Client: The target is a DUF3299 domain-containing protein from Burkholderiales, possibly just one domain of it, and my binder is a 64-residue minibinder.

Target sequence: MHKRIKHSALRRHLLKGLIAAPYLATPHWVQAAQFPEISWEALIPPNWDPMKSFRDLQHLANAPDSDPRVQTLYGRMRKVWDEAPTVASLKGRRVKIPGFIVPLEGGGEKGLKEFLLVPYFGACIHTPPPPANQIIHVTSNPPVKGFQTMTAVWVSGTMELERGESEMGASGYRIQAARVEKYREK

Starting binder: MKKSKLQLLMLYMENFPEIQKLYRKYSFAQATGEPLDDKDVEKAKIIFSNFPGLFKLFKKKRKQ

Folding the sequences together gives this model.
Amino acid sequence: MHKRIKHSALRRHLLKGLIAAPYLATPHWVQAAQFPEISWEALIPPNWDPMKSFRDLQHLANAPDSDPRVQTLYGRMRKVWDEAPTVASLKGRRVKIPGFIVPLEGGGEKGLKEFLLVPYFGACIHTPPPPANQIIHVTSNPPVKGFQTMTAVWVSGTMELERGESEMGASGYRIQAARVEKYREK
Amino acid sequence: MKKSKLQLLMLYMENFPEIQKLYRKYSFAQATGEPLDDKDVEKAKIIFSNFPGLFKLFKKKRKQ
């Protein structure tokens, strides 16, 4: 008597079901493992001391702000900030990090192509810029829509140790965004 | 006692990791409407009161 090839049909259905099931019901922890969350503190080298060259100069605070020595010191302090070192081991790591948008290029109907990601509201606009190791230059292709100045977002992508300069601040890191999402509690 | 702009900048740079952490907690609490811990609010008030003059020192003009 002919045995129907029930095993072949079952195997094909199981294989199709197995392949399709992961795409239909991907749990959120699988997505988090692809781009693990990283803190802004992890971007600061542990031995970096931005005040190292300035602690013995505190007596200059008694001089007028117009004093050429004070003005020169501001420039040196600014340079240390803009040249803040990065963490070498972060190069090429996939990360997810939350921050606030400072637009650089694009916006409106076409969406944002470039922005700075900053760790707190008002950075680079209403407060001094953070040091360069606390500013991420983000590029998005295609451009992202629905994001404005100081929108709180998650940015996911691969970390690059690429320095950038803009009128809004110096960045020590770059991410080509794989995803930009509005910030929500975990 | 009155602190100069240079003194405030030096304090800011010396204490930056803690200052940023508090600003960040405050910023995300405001973005989500989540209440802040009373201790964090008091720390933020102290820091904000010390640094209002620093904003002009580093601020670059944004072109329109």
């Amino acid at each position: 008597m002919h045995k129907r090839i029930k095993h072949s049909a079952l195997r094909r259905h199981l294989l199709k079901g197995l392949i399709a099931a992961p795409y239909l019901a991907t749990p959120h922890w699988v997505q988090a493992a692809q781009f693990p969350e990283i803190s802004w503190e992890a971007l600061i080298p542990p031995n970096w001391d931005p005040m190292k060259s300035f602690r013995d100069l505190q007596h200059l605070a008694n001089a007028p702000d117009s004093d050429p020595r004070v003005q020169t010191l501001y420039g040196r302090m600014r340079k240390v900030w803009d040249e803040a070192p990065t963490v070498a081991s972060l190069k090429g790591r996939r990360v997810k990090i939350p921050g606030f948008i400072v637009p650089l290029e694009g916006g409106g109907e076409k969406g944002l192509k470039e922005f700075l990601l900053v760790p707190y509201f008002g950075a680079c606009i209403h407060t001094p810029p953070p040091p360069a190791n606390q500013i991420i230059h983000v590029t998005s292709n295609p451009p992202v829509k629905g994001f404005q100045t100081m929108t709180a977002v998650w940015v996911s992508g691969t970390m690059e140790l690429e320095r950038g300069e803009s009128e809004m601040g110096a960045s020590g890191y770059r991410i080509q965004a794989a995803r930009v999402e509005k910030y929500r509690e975990k | 006692m009155k602190k100069s702009k240079l003194q405030l900048l030096m304090l800011y740079m010396e204490n930056f990791p803690e200052i940023q952490k508090l600003y960040r907690k405050y910023s995300f609490a405001q973005a989500t409407g989540e209440p802040l811990d009373d201790k964090d609010v008091e720390k933020a008030k102290i820091i904000f009161s010390n640094f209002p003059g620093l904003f002009k020192l580093f601020k670059k003009k944004r072109k329109q």

What is the site like?

Consultant: It is broad and largely hydrophobic. The binder's first helix runs from the target's helical patch around Y74, M77 and W81, past Y120, to strands bearing F100 and A152, with Y183 alongside. Its second helix meets the target's proline-rich loop around P128. All structures and binding outcomes here are computed estimates, and none has been measured.

Client: The first step is Y23F+F28Y+T32F+F48K on the binder. What happens?

Consultant: Predicted affinity increases, and this design becomes the parent for further swaps. Binder F32 lies against target A152, Y183 and R184, where threonine met Y183 and E185. Binder F23 keeps its contact with target Y120, Y28 touches fewer residues than before, and K48 only grazes the target. Elsewhere, binder E34 gains a hydrogen bond to target Y183. The added ring at 32 may help, but the four swaps share the credit.

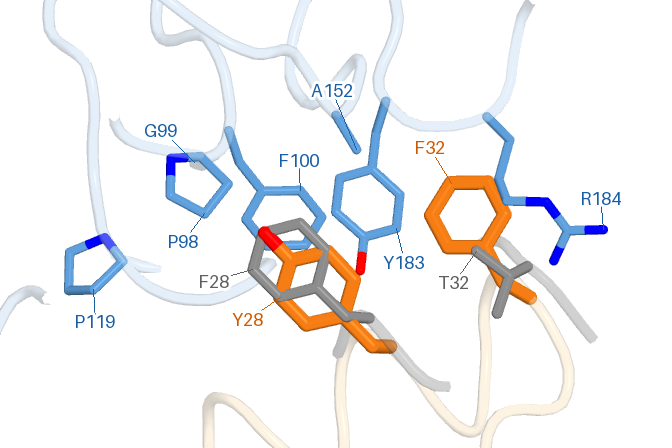
F28Y and T32F near target F100, A152, Y183 and R184, with old side chains gray, new ones orange and target residues blue. Here and below, any dashes link polar atoms that lie close in one sampled model; only those that persist from model to model count as bonds in the text.

Client: What about F16M+Q20S+Y28Q+L57M?

Consultant: Predicted affinity decreases, so the parent stays. The short serine at 20 loses glutamine's hydrogen bond to target Q134, and binder Q28 gives up packing against target F100. Both methionines keep the old contacts, with binder M16 adding target I44. Losing a ring and a hydrogen bond together plausibly outweighs that addition.

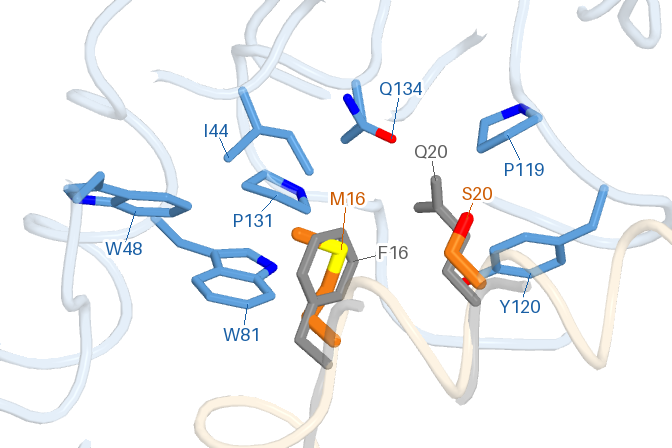
F16M and Q20S beside target I44, W81, Y120 and Q134.

Client: And R24Q+F58Y?

Consultant: Predicted affinity is about the same, and neither swap is kept. Binder Q24 still rests on target W40 and P119 but lacks arginine's salt bridge to E41. In the second helix, Y58 gains hydrogen bonds to target R78 and D82 while leaving W81 and P128. These gains and losses may cancel.

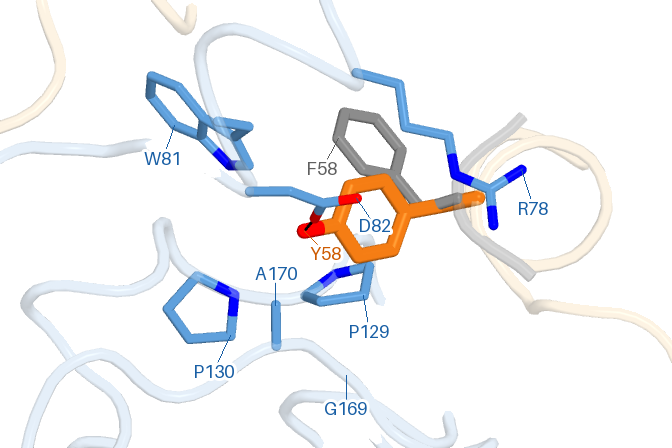
F58Y among target R78, W81, D82 and P129.

Client: How does R24Q+F51M fare?

Consultant: This pair increases predicted affinity and gives the new parent. Binder Q24 now hydrogen-bonds to target E41, a neutral replacement for the salt bridge. Binder M51 touches target T127 and P128, as phenylalanine did. A flexible side chain might fit that loop more comfortably, though the contacts alone don't explain the gain.

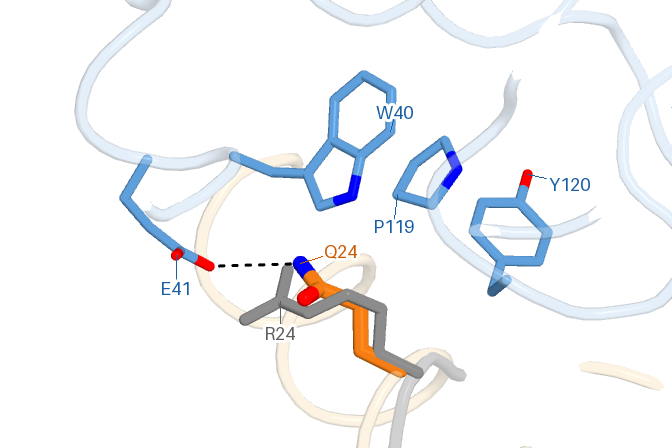
R24Q next to target W40, E41 and P119.

Client: What comes of K5H+Y12I+F32E+E34V?

Consultant: There is a large decrease in predicted affinity, and the parent stands. Binder I12 loses the tyrosine's contact with target W81, and V34 cannot hydrogen-bond to target Y183. Binder E32 does bond to Y183, but lets go of A152 and R184. Binder H5 adds a hydrogen bond to target D65, apparently too little to offset weakening both ends of the first helix.

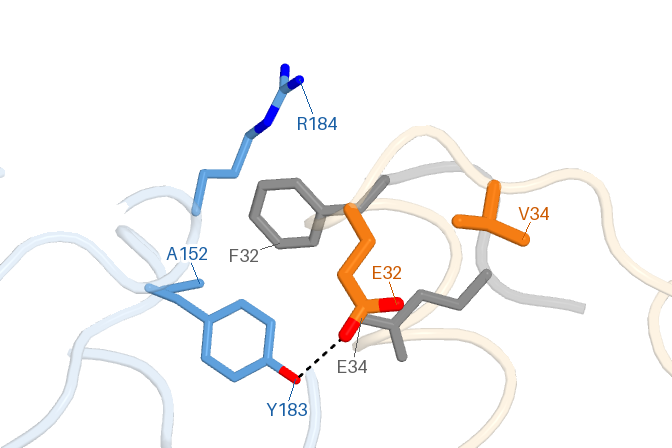
F32E and E34V by target A152, Y183 and R184.

Client: Suppose the step is M10F+E34Q+K48F+F58Y.

Consultant: Predicted affinity hardly moves, so none is adopted. Binder F10 extends to target A61, L73 and M77, and Y58 again bonds to target D82. Binder Q34 preserves the hydrogen bond to target Y183, suggesting that a charge is not essential there. Meanwhile, binder F48 trades a bond to the target's F121 backbone for packing, and binder L6 loses its hold on target M77 and its bond to Y74. More contact at one position need not mean a net gain.

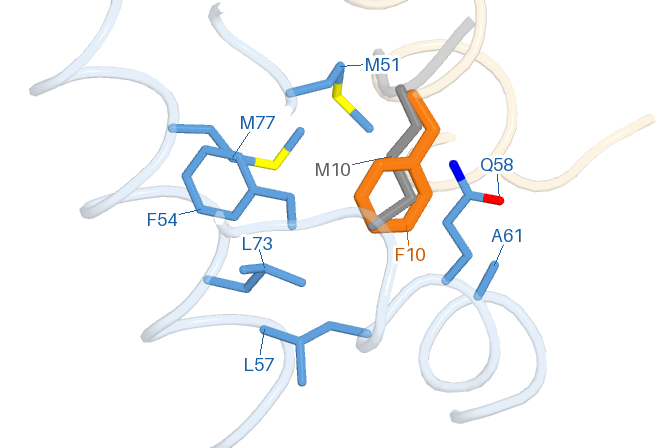
M10F facing target M51, Q58, A61, L73 and M77.

Client: What does Q20N+S27I do?

Consultant: Predicted affinity decreases sharply, and the pair is dropped. Asparagine is one carbon shorter than glutamine, and binder N20 only brushes target P119, Y120 and Q134, losing the hydrogen bond to Q134. Isoleucine at 27 lacks the hydroxyl that could bond to the target's F121 backbone, and its branched bulk may fit poorly. Binder Q24 and E34 lose hydrogen bonds too, hinting at a disturbance along the helix.

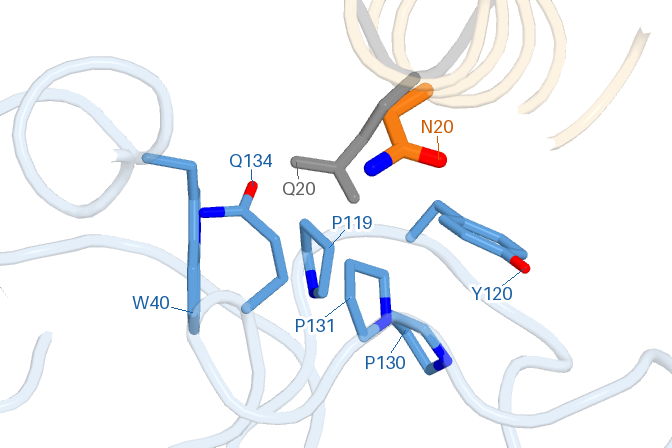
Q20N alongside target P119, Y120 and Q134.

Client: How about L6S+Y12K+L54F+F55W?

Consultant: A steep decrease in predicted affinity rules this set out. Binder L6 fills a hydrophobic pocket of target L60, A61, V70, L73, Y74 and M77, whereas serine touches only A61. Binder K12 also abandons target W81. The larger rings at 54 and 55 both meet target P128, but probably cannot make up for the emptied pocket.

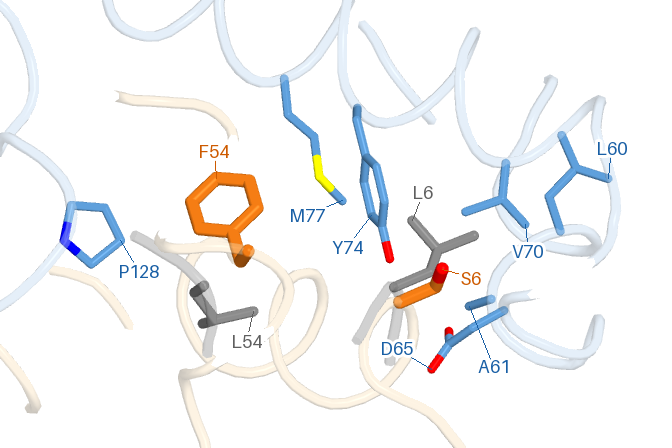
L6S and L54F with target L60, A61, V70, Y74, M77 and P128.

Client: And F32Y+P52S?

Consultant: It leaves predicted affinity essentially unchanged, and the parent remains. Binder Y32 retains phenylalanine's contacts with target A152, Y183 and R184 and adds K186. Position 52 only skims the target as either proline or serine. Either aromatic ring seems acceptable at 32.

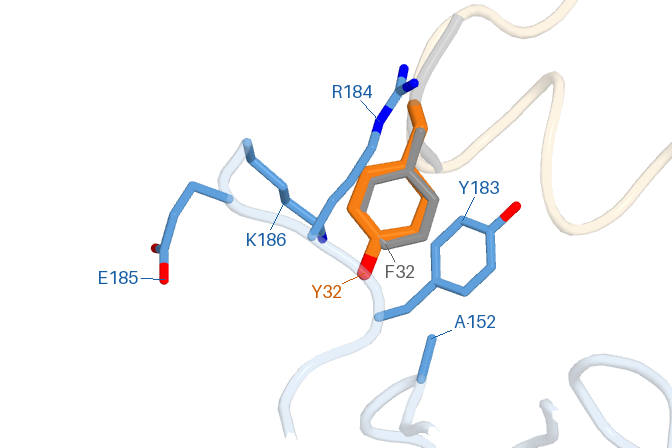
F32Y against target A152, Y183, R184 and K186.

Client: What follows from F32Q+L57A?

Consultant: Predicted affinity decreases, and these swaps are set aside. Like glutamate earlier, binder Q32 hydrogen-bonds to target Y183 but loses A152 and R184. Binder A57 still touches target Y74, with less side chain to bury, and gains a backbone hydrogen bond to R78. A polar contact at 32 seems a poor substitute for a ring, although the smaller residue at 57 may contribute.

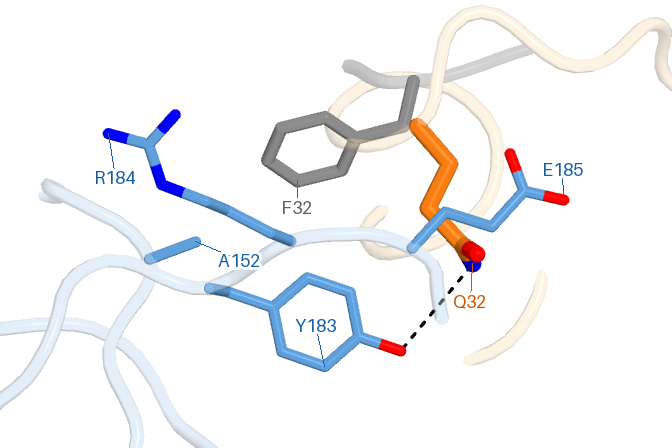
F32Q near target A152, Y183 and R184.

Client: What about A29S+K63N?

Consultant: No real change in predicted affinity results, so the parent is retained. Neither binder position holds a steady contact with the target before or after, which fits that outcome.

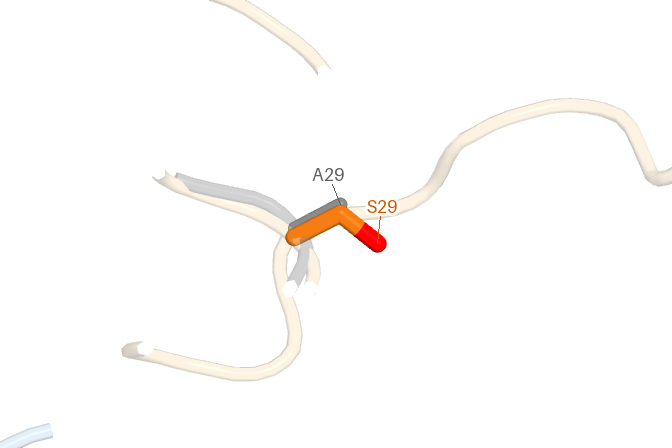
A29S, with no target residue close enough to be drawn.

Client: How does F55L+F58Y turn out?

Consultant: Predicted affinity increases, and both swaps enter the parent. Binder L55 sits along target I125, H126, T127 and P128, exchanging phenylalanine's contact with C124 for H126. Binder Y58 hydrogen-bonds to target D82 and, through a backbone bond, to R78. Since F58Y also appears in two neutral steps, the gain may come from leucine's fit to the loop or from the pairing.

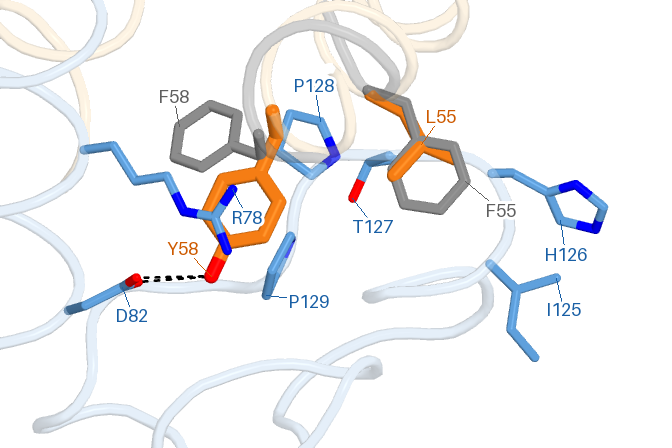
F55L and F58Y beside target R78, D82 and the loop from I125 to P129.

Client: What is the effect of F16I+Y28W+E34D+K48V?

Consultant: Predicted affinity decreases greatly, so the parent holds. Binder I16 reaches target I44 and W48 but loses Q134, while W28 adds target A152. The shorter D34 keeps the salt bridge to target R184 but not the hydrogen bond to Y183. Binder V48 forfeits lysine's bond to the target's F121 backbone. Those missing polar links may matter more than the extra packing.

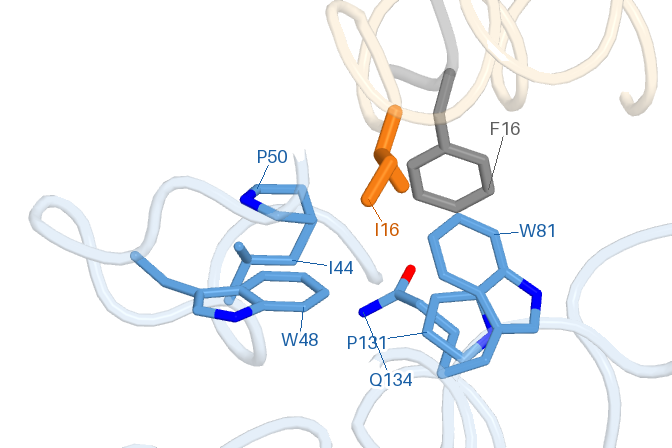
F16I among target I44, W48, W81, P131 and Q134.

Client: And F16Y+Q20S?

Consultant: Predicted affinity stays roughly level, and the parent is unchanged. Binder S20 again loses the hydrogen bond to target Q134, but Y16 now supplies one and adds contacts with target I44 and P130. Tyrosine may be taking over glutamine's job, which methionine could not do when paired with the same serine.

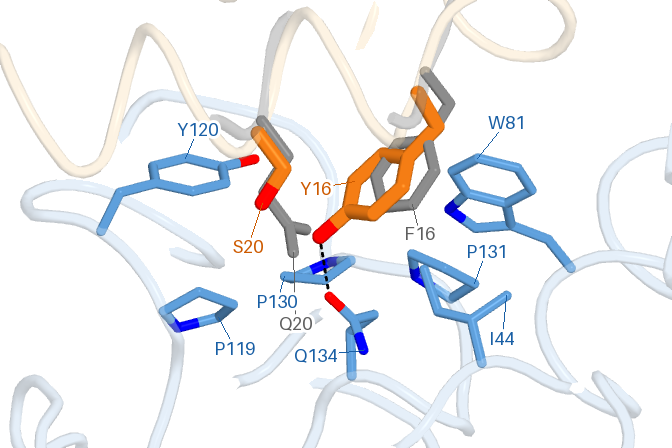
F16Y and Q20S around target W81, Y120, P130 and Q134.

Client: What happens with E34A+L54A?

Consultant: The decrease in predicted affinity is large, and neither swap carries forward. Binder A34 loses both the hydrogen bond to target Y183 and the salt bridge to R184. Binder A54 still touches target P128, but its small size may loosen the second helix, whose Y58 loses packing against target D82. Either truncation could be responsible.

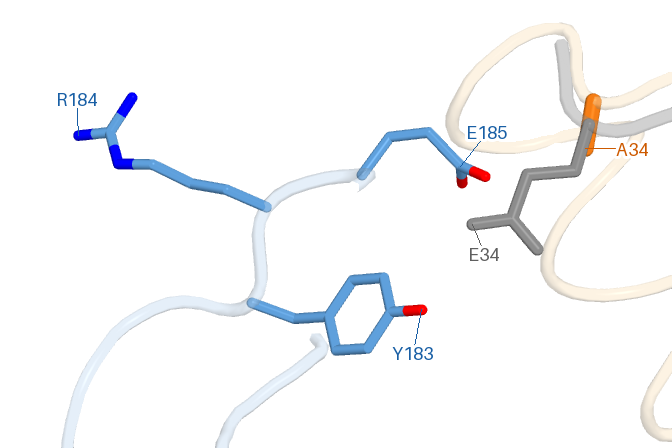
E34A by target Y183, R184 and E185.

Client: Which design is best overall?

Consultant: The one carrying Y23F+R24Q+F28Y+T32F+F48K+F51M+F55L+F58Y. Its predicted affinity is far higher than the starting binder's, and its interface is modelled with confidence.

Final binder: MKKSKLQLLMLYMENFPEIQKLFQKYSYAQAFGEPLDDKDVEKAKIIKSNMPGLLKLYKKKRKQ

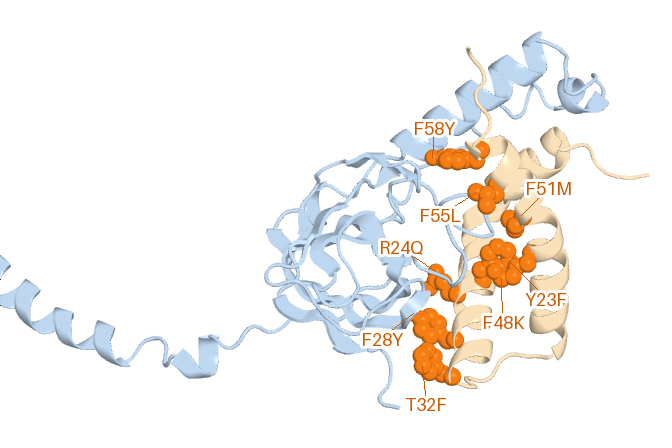
The whole final complex, with the target pale blue, the binder pale orange and side chains that differ from the start as orange spheres.

Client: So what does this target want from a binder?

Consultant: The predictions favor hydrophobic anchors linked by polar side chains of the right length, though grouped swaps make each preference an inference. On the binder's first helix, that means leucine at 6 in the pocket by target Y74, methionine at 13 against target F54 and M77, and rings at 12 and 16 by target W81. Rings also suit 28 and 32, around target F100 and Y183.

The favored polar links are binder Q20 or Y16 to target Q134, Q24 to target E41, S27 to the target's F121 backbone, and glutamate or glutamine at 34 to target Y183. On the second helix, the predictions favor binder M51, L54 and L55 along the target's P128 loop, paired with Y58 reaching target D82.

They argue against a small polar residue at binder position 6, replacing the ring at 32 with glutamate or glutamine, shortening 34, and removing the hydrogen bonds at 20 and 27 without a replacement.